Client: What surface does my nanobody cover on its target, ribosomal RNA small subunit methyltransferase G from Chloroflexota?

The target sequence is: MIQPQRLANHTQALFDVTLDDSQLDHMAFYAREMLDWHTNRANLTGITEPEAVEIRHFLDSLSVLLLDIPSGARVADVGAGAGFPGLVLKIARPDLHVTLIESVGKKTAFLKHVVAALELADVDVLQTRAETLGQDYDYRESFDLVVARAVAKLPVLVEYMLPLSRVDGICCAMKGSSALAEVNDANPAIETLGGHFARMHSVSLPNVDEPHMLVIIEKVRMTPSAFPRRAGIPTKRPIHEEA

My starting binder is: QVQLVESGGGLVQAGGSLRLSCAVSGRIARSLAVGWFRQAPGKEREFVAGISWSLGSSYVADSAKGRFTISRDNAKNSVYLQMDSLKPEDTALYYCAATDSLLTPRQAFKGTDLYWGQGTQVTVSS

The predicted pose of the binder on its target:
Amino acid sequence: MIQPQRLANHTQALFDVTLDDSQLDHMAFYAREMLDWHTNRANLTGITEPEAVEIRHFLDSLSVLLLDIPSGARVADVGAGAGFPGLVLKIARPDLHVTLIESVGKKTAFLKHVVAALELADVDVLQTRAETLGQDYDYRESFDLVVARAVAKLPVLVEYMLPLSRVDGICCAMKGSSALAEVNDANPAIETLGGHFARMHSVSLPNVDEPHMLVIIEKVRMTPSAFPRRAGIPTKRPIHEEA
Amino acid sequence: QVQLVESGGGLVQAGGSLRLSCAVSGRIARSLAVGWFRQAPGKEREFVAGISWSLGSSYVADSAKGRFTISRDNAKNSVYLQMDSLKPEDTALYYCAATDSLLTPRQAFKGTDLYWGQGTQVTVSS
Repeated sequence: MIQPQRLANHTQALFDVTLDDSQLDHMAFYAREMLDWHTNRANLTGITEPEAVEIRHFLDSLSVLLLDIPSGARVADVGAGAGFPGLVLKIARPDLHVTLIESVGKKTAFLKHVVAALELADVDVLQTRAETLGQDYDYRESFDLVVARAVAKLPVLVEYMLPLSRVDGICCAMKGSSALAEVNDANPAIETLGGHFARMHSVSLPNVDEPHMLVIIEKVRMTPSAFPRRAGIPTKRPIHEEA
Repeated sequence: QVQLVESGGGLVQAGGSLRLSCAVSGRIARSLAVGWFRQAPGKEREFVAGISWSLGSSYVADSAKGRFTISRDNAKNSVYLQMDSLKPEDTALYYCAATDSLLTPRQAFKGTDLYWGQGTQVTVSS
């Protein structure tokens, strides 16, 4: 199982974030429930080895706390899956208002289970597609921070994320070694959707050789009303420079 | 192209107080972070405190916690370092620094793309 004190030590050393005993207990419970649910109920994750879960799910998710996130911020996690990074962020920052966006019912069932078991306030689990939510008046351009991990290639992913971000808000895409190439490919989409690529921040995770990158995009203009396009179109026909 | 001008340094007795000011001019991005570094004779420049321009989130280094406070006044385009309970080991040249960053103030000043002021001398006599 994950080792809470090792997680706490890495989190403090790498991100200058202190997790208290209650937060660490919640992280440990969440990890146990995820692995149990994965084994006995529904496939949630490709990573099940406990030390890998600790580093590649929990510590990786905590790297988003390098960003300057306003107190009480509204955060959207696009393609939340088993809740990385969104639920980890909520446990570490209880003041956040987190919306977990996941289209797969078996995954949202797990997310709702953890939210209920830990009695987390101000967490919404929405079974829907990001394209649909990005046209919903209650959610469109309403989030201070939009996060996503490994949901799609960046040109597609920004069409999921930027319509949810408020002007002056931030989108953070968690990427690996392909991050620079994906940013270059995504620039036309970013521009079209009202974003501006701000920076790429490298994160060194213990015992992980491959790069982990935070791709940080500012929302600088409103997204045109035509975007996001209907579910499935972004994947099929990503936005590109001559279209 | 932000420009930084420090003031408020001087000579003070141990236990006393000083307030340093950093006047910020030029292009002030929403993402700007402003902070203070200091360099004692024979030592490397070290981070003291930082504050984000738009959010006002702040961080004070362990060596100064409880004694120093950083604040900003966006209307006056200024950042202040209030230094209380000064000790002789606080004697240093204090620099205002700035960077464009979307990171926390603590993380923002770990990089190398910093704009610097000229510095203001603080001398604490025993």

Consultant: It covers a patch where helices, loops and strands meet. Target L66, D68 and P70 run through it, with D16 on one flank and I170, I216 and E218 on the strands. All structures and binding changes here are computed predictions, not observations. Numbering is sequential along each chain, with no antibody scheme, and the baseline means the best design so far.

Client: In the binder's CDR3, L102 lies against target I170, I216 and E218, and its backbone bonds to that of D68. T104 pairs likewise with target L66. With L to E at position 102 and T to L at position 104, which way would binding move?

Consultant: Downward, the prediction says. Both backbone hydrogen bonds survive, and L104 touches D68. E102 forms a salt bridge with target R199 but loses I170 and sits near the negative E218. Charge may suit this partly greasy spot poorly, though either swap could be responsible.

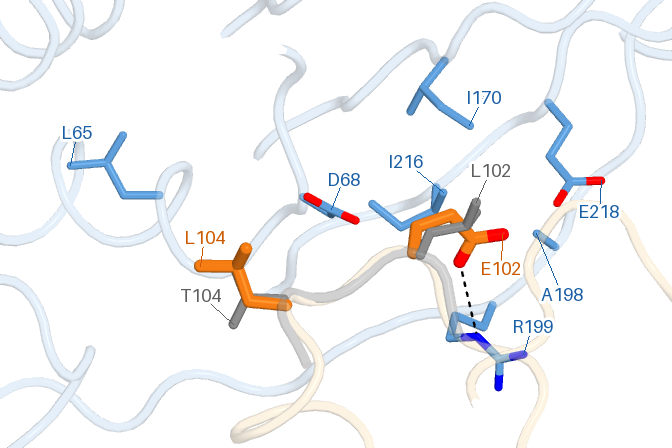
Swaps at binder 102 (L to E) and 104 (T to L) near target D68, R199 and E218, with old side chains gray, new ones orange and target residues blue. In every panel, a dashed line is a polar contact in that particular model; the description keeps to bonds found in a majority of the models.

Client: I'm worried that L to F at position 102, against those same strand residues, might wreck binding. Should I be?

Consultant: No, it is predicted to enhance it. F102 keeps leucine's contacts and also reaches target A198, so the broad ring probably covers this hydrophobic surface more fully. It joins the baseline.

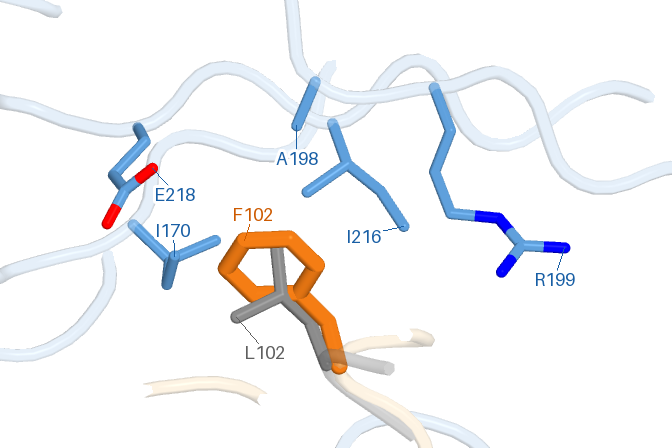
L to F at position 102, with target I170, A198, I216 and E218.

Client: In the baseline, CDR1's R30 forms a salt bridge with target D168, while binder S101 grazes target R199 and I216. What follows from R to K at position 30 with S to R at position 101?

Consultant: Predicted binding weakens. K30 preserves the bridge, but R101 presses against the equally positive R199. Repulsion is a plausible cause, although neither swap is isolated.

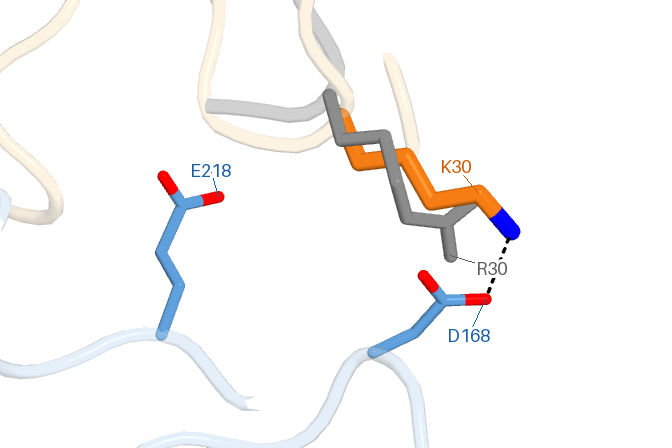
R to K at position 30, with target D168 and E218.

Client: Binder Q107 hydrogen-bonds to target D16 and rests on L66. Judge Q to T at position 107 with R to H at position 30, the D168 partner. Does binding drop?

Consultant: Yes, it is expected to drop. H30 touches D168 without the salt bridge. T107 keeps L66 but loses D16, and binder K110 loses its bridge to D16 too. The shorter side chains seem to underserve both acidic sites.

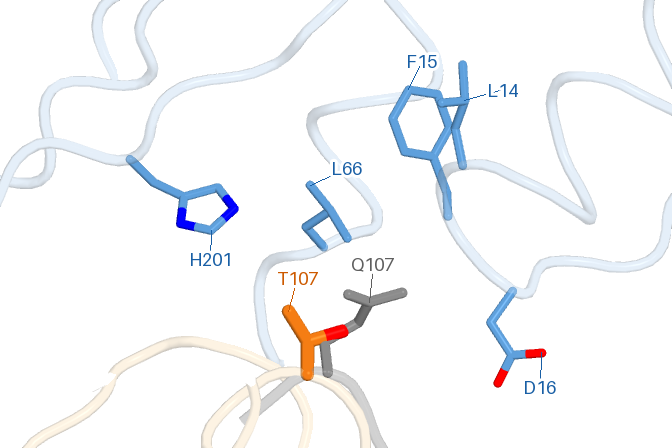
Q to T at position 107, with target D16 and L66.

Client: At those same partners of D168 and D16, how does R to S at position 30 with Q to R at position 107 fare?

Consultant: Far worse, by prediction. R107 bridges to D16, bonds to the backbone of target L14 and keeps L66, but S30 leaves D168 and only skims E218. Losing D168 may outweigh those gains, or arginine may carry a cost the contacts don't show.

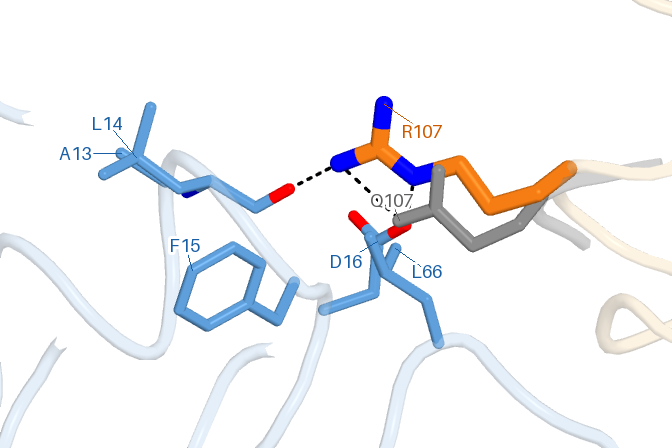
Q to R at position 107, with target L14, D16 and L66.

Client: In CDR2, L55 rests on target D68 and P70, and S57 hydrogen-bonds to D68. Suppose the baseline takes L to V at position 55 and S to N at position 57. Where does binding go?

Consultant: Up, in the prediction, and both swaps carry forward. V55 and N57 make the same contacts as their predecessors, so the contacts don't explain the gain, and neither swap can take sole credit.

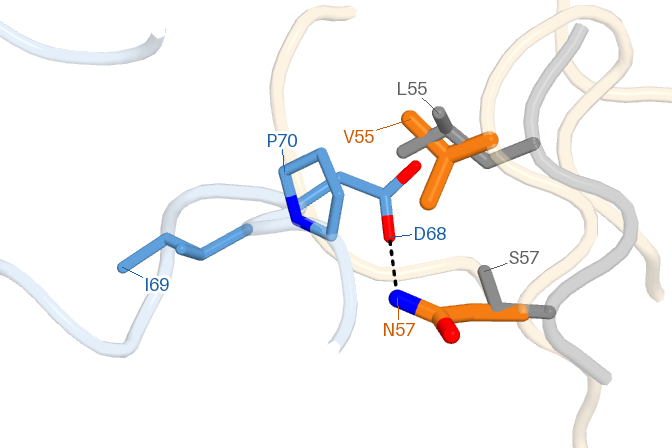
L to V at position 55 and S to N at position 57, with target D68, I69 and P70.

Client: Binder S52 also hydrogen-bonds to target D68. Should I worry about S to N at position 52?

Consultant: Yes, binding is predicted to worsen greatly. N52 keeps the bond and presses on D68, while binder L103 loses contact with target H201. The larger side chain may crowd the aspartate and shift CDR3.

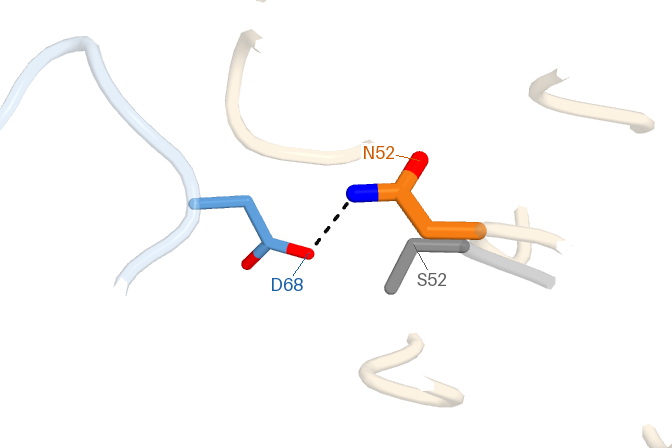
S to N at position 52, with target D68.

Client: Binder S101 only brushes target R199, while F102 spreads over I170, A198, R199, I216 and E218. What do S to W at position 101 and F to G at position 102 do?

Consultant: Computed binding becomes much weaker. W101 lies against R199 and H201, but G102 retains only the backbone bond to D68. A ring next door apparently cannot make up for the uncovered patch, though tryptophan may have its own cost.

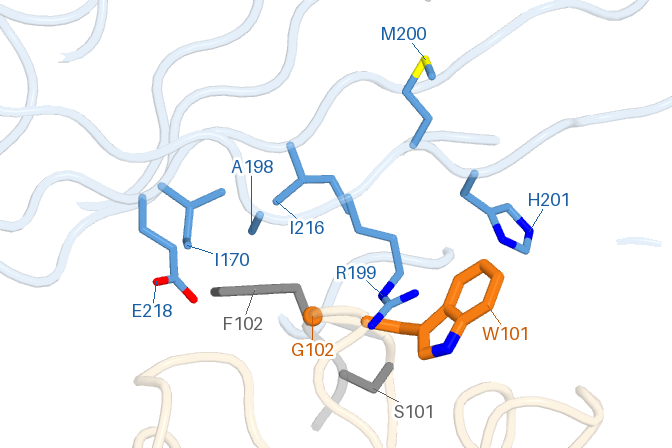
S to W at position 101 and F to G at position 102, with target I170, R199, H201 and I216.

Client: Binder V55 sits on target D68 and P70, and binder D100 hardly reaches R199. Does binding fall with V to L at position 55 and D to Y at position 100?

Consultant: No, it holds about steady in the prediction, and the baseline stays. L55 touches the same residues, Y100 remains marginal, and R30 gains a bond to the backbone of D168. Both positions may be tolerant, unless the effects cancel.

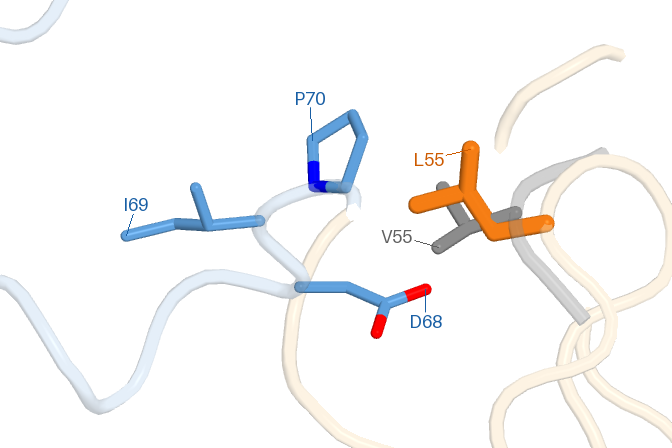
V to L at position 55, with target D68, I69 and P70.

Client: Take S to G at position 101, which skims target R199, and T to P at position 104, whose backbone pairs with target L66. How does that variant compare?

Consultant: It is predicted to fare far worse, with no reliable placement on the target. Proline lacks the backbone NH that may be needed to pair with L66, and glycine could loosen the loop, but both explanations are inferences.

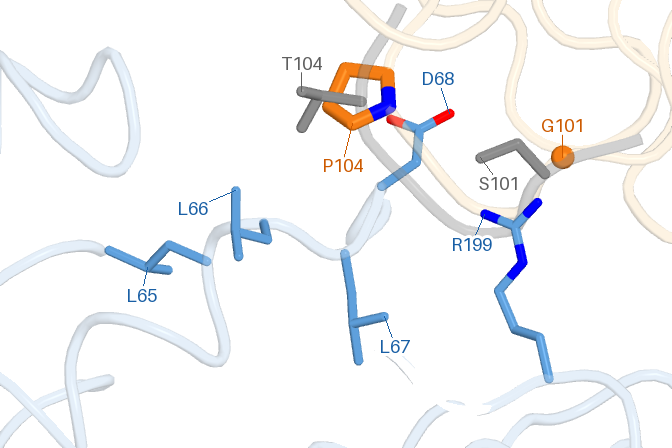
S to G at position 101 and T to P at position 104, with target L66, D68 and R199.

Client: Binder K110 forms a salt bridge with target D16. Which direction would K to G at position 110 send binding?

Consultant: Downward, as modelled. G110 has no lasting contact with the target, and Q107 loses its bond to D16 as well. Lysine probably supplies the countercharge and helps keep that contact organized.

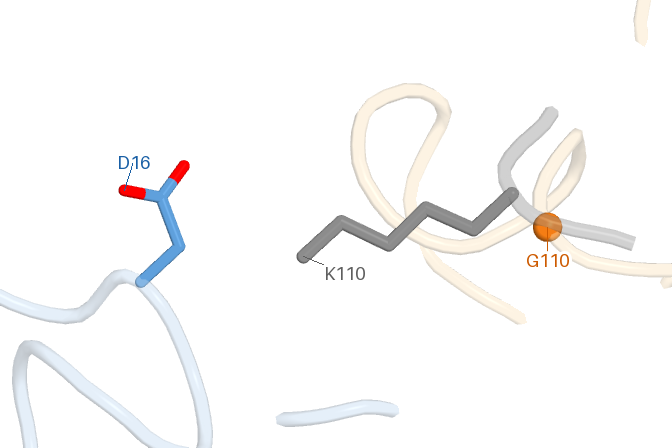
K to G at position 110, with target D16.

Client: Binder N57 hydrogen-bonds to target D68. Could N to I at position 57 hurt?

Consultant: Yes, predicted binding suffers badly. I57 only brushes D68 and I69. Its side chain cannot hydrogen-bond, so the aspartate likely misses a partner that both serine and asparagine provide.

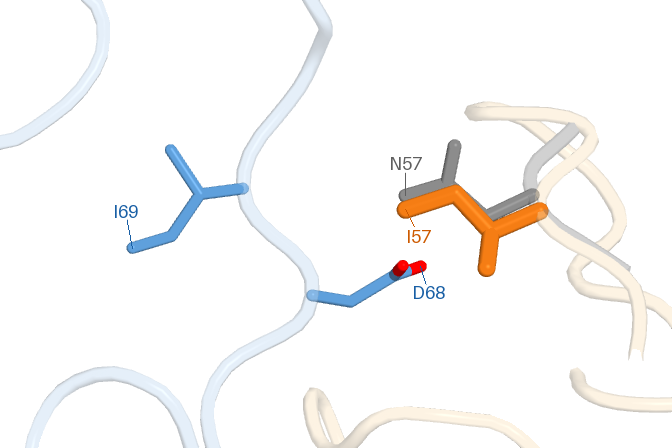
N to I at position 57, with target D68 and I69.

Client: What is the consequence of N to F at position 57, removing that D68 partner, with P to G at position 105, which only grazes D68?

Consultant: Expected binding is much weaker, and the complex is too uncertain to read contacts from. That fits a need for polarity at 57, although losing proline's stiffness could also unsettle CDR3.

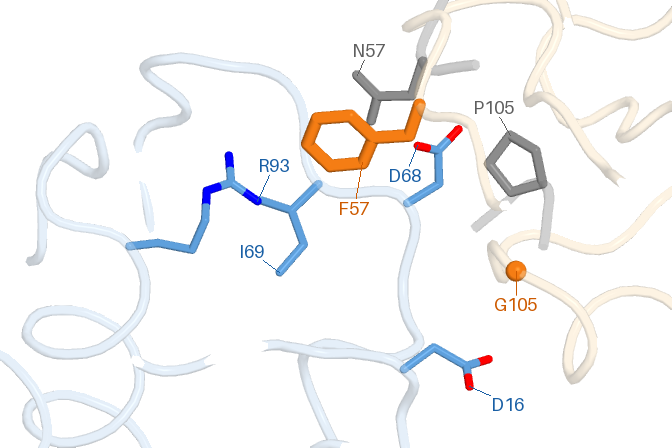
N to F at position 57 and P to G at position 105, with target D16, D68 and I69.

Client: Binder S52 bonds to target D68, and binder L103 nestles against L66 and H201. Judge S to Y at position 52 with L to Y at position 103. Does binding drop?

Consultant: Yes, steeply by prediction, and no dependable pose emerges. Since even asparagine is poorly tolerated at 52, tyrosine may well be too bulky there. The effect at 103 can't be separated.

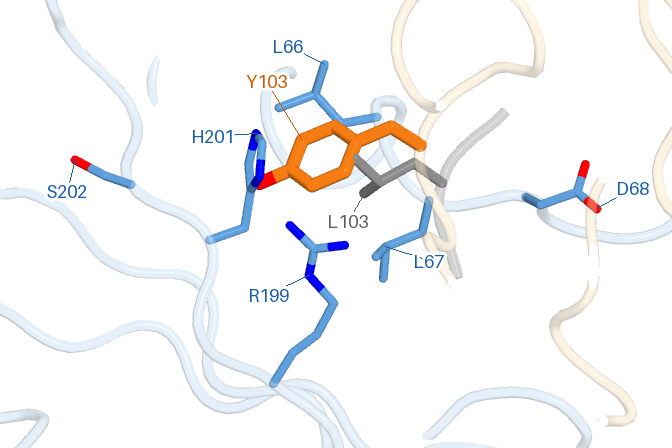
L to Y at position 103, laid onto the baseline's pose, with target L66, R199 and H201.

Client: How about V to L at position 55, on target D68 and P70, with T to K at position 104, the backbone partner of L66?

Consultant: It fares worse in the prediction. L55 keeps its contacts. K104 holds L66, touches D68 and bonds to the backbones of target F15 and L65. Binder L103, A108 and K110 gain contacts with R199, but Q107 and K110 both lose D16. The loop seems to rearrange, trading away a useful anchor.

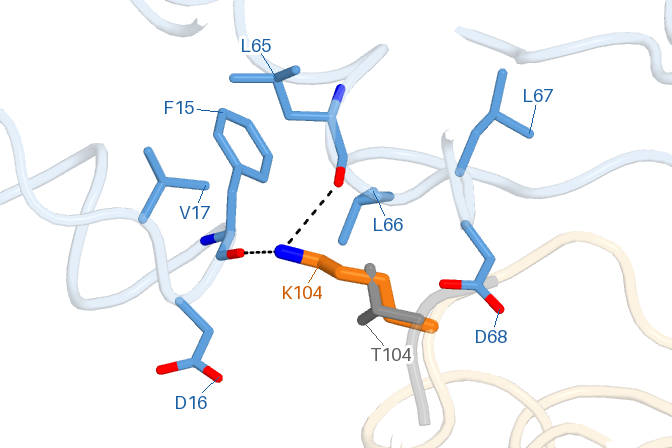
T to K at position 104, with target F15, D16, L65 and L66.

Client: Binder T99 has no stable target contact, while R106 lies against target D16 and forms a salt bridge with it. What would T to V at position 99 with R to Q at position 106 do?

Consultant: Predicted binding rises, and both swaps are kept. V99 stays off the target, and Q106 touches D16 without the bridge. The contacts don't explain the gain. Perhaps K110 already supplies enough charge, or valine steadies the loop's base.

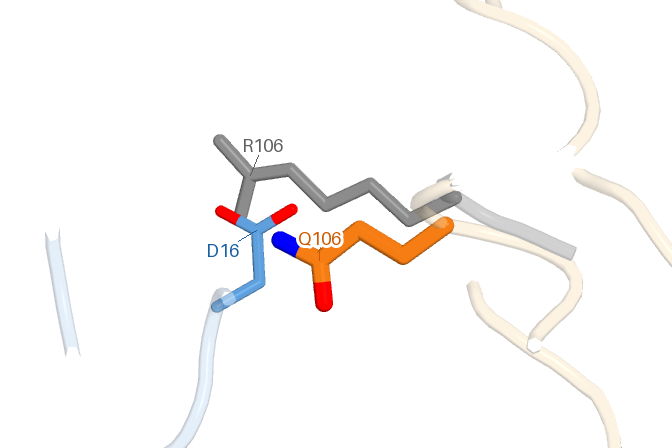
R to Q at position 106, with target D16.

Client: Which design comes out best overall?

Consultant: That one, predicted to bind far better than the start. It carries V55, N57, V99, F102 and Q106.

Its sequence is: QVQLVESGGGLVQAGGSLRLSCAVSGRIARSLAVGWFRQAPGKEREFVAGISWSVGNSYVADSAKGRFTISRDNAKNSVYLQMDSLKPEDTALYYCAAVDSFLTPQQAFKGTDLYWGQGTQVTVSS

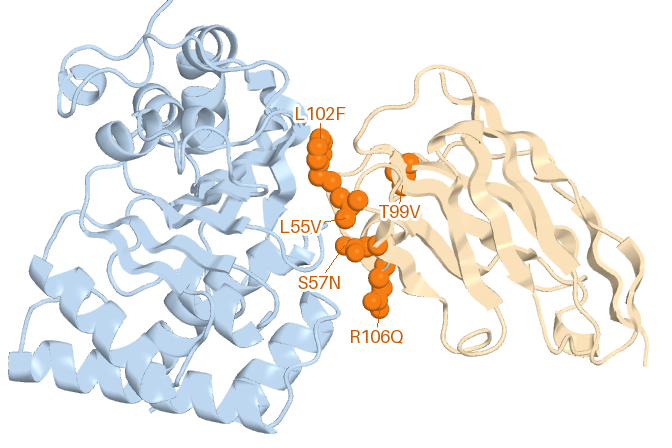
The final complex, target pale blue and binder pale orange, with side chains that differ from the start as orange spheres.

Client: So what does this target want from a binder?

Consultant: The predictions favor a CDR3 whose backbone pairs with target D68 and L66 through positions 102 and 104. They favor phenylalanine at 102 over the patch around I170, A198 and I216, with L103 against L66 and H201.

Around target D68, they favor a small hydrogen-bonding serine at 52, a polar residue such as asparagine at 57, and valine or leucine at 55 against P70. Target D16 is well served by binder K110 and Q107, with no need for a charge at 106, and D168 by a positive residue such as R30.

They argue against enlarging 52, putting a hydrophobic residue at 57 or stripping the side chain from 110. Less certainly, because these swaps come in pairs, they disfavor acid or glycine at 102, positive charge at 101 beside R199, and replacing T104, especially with proline.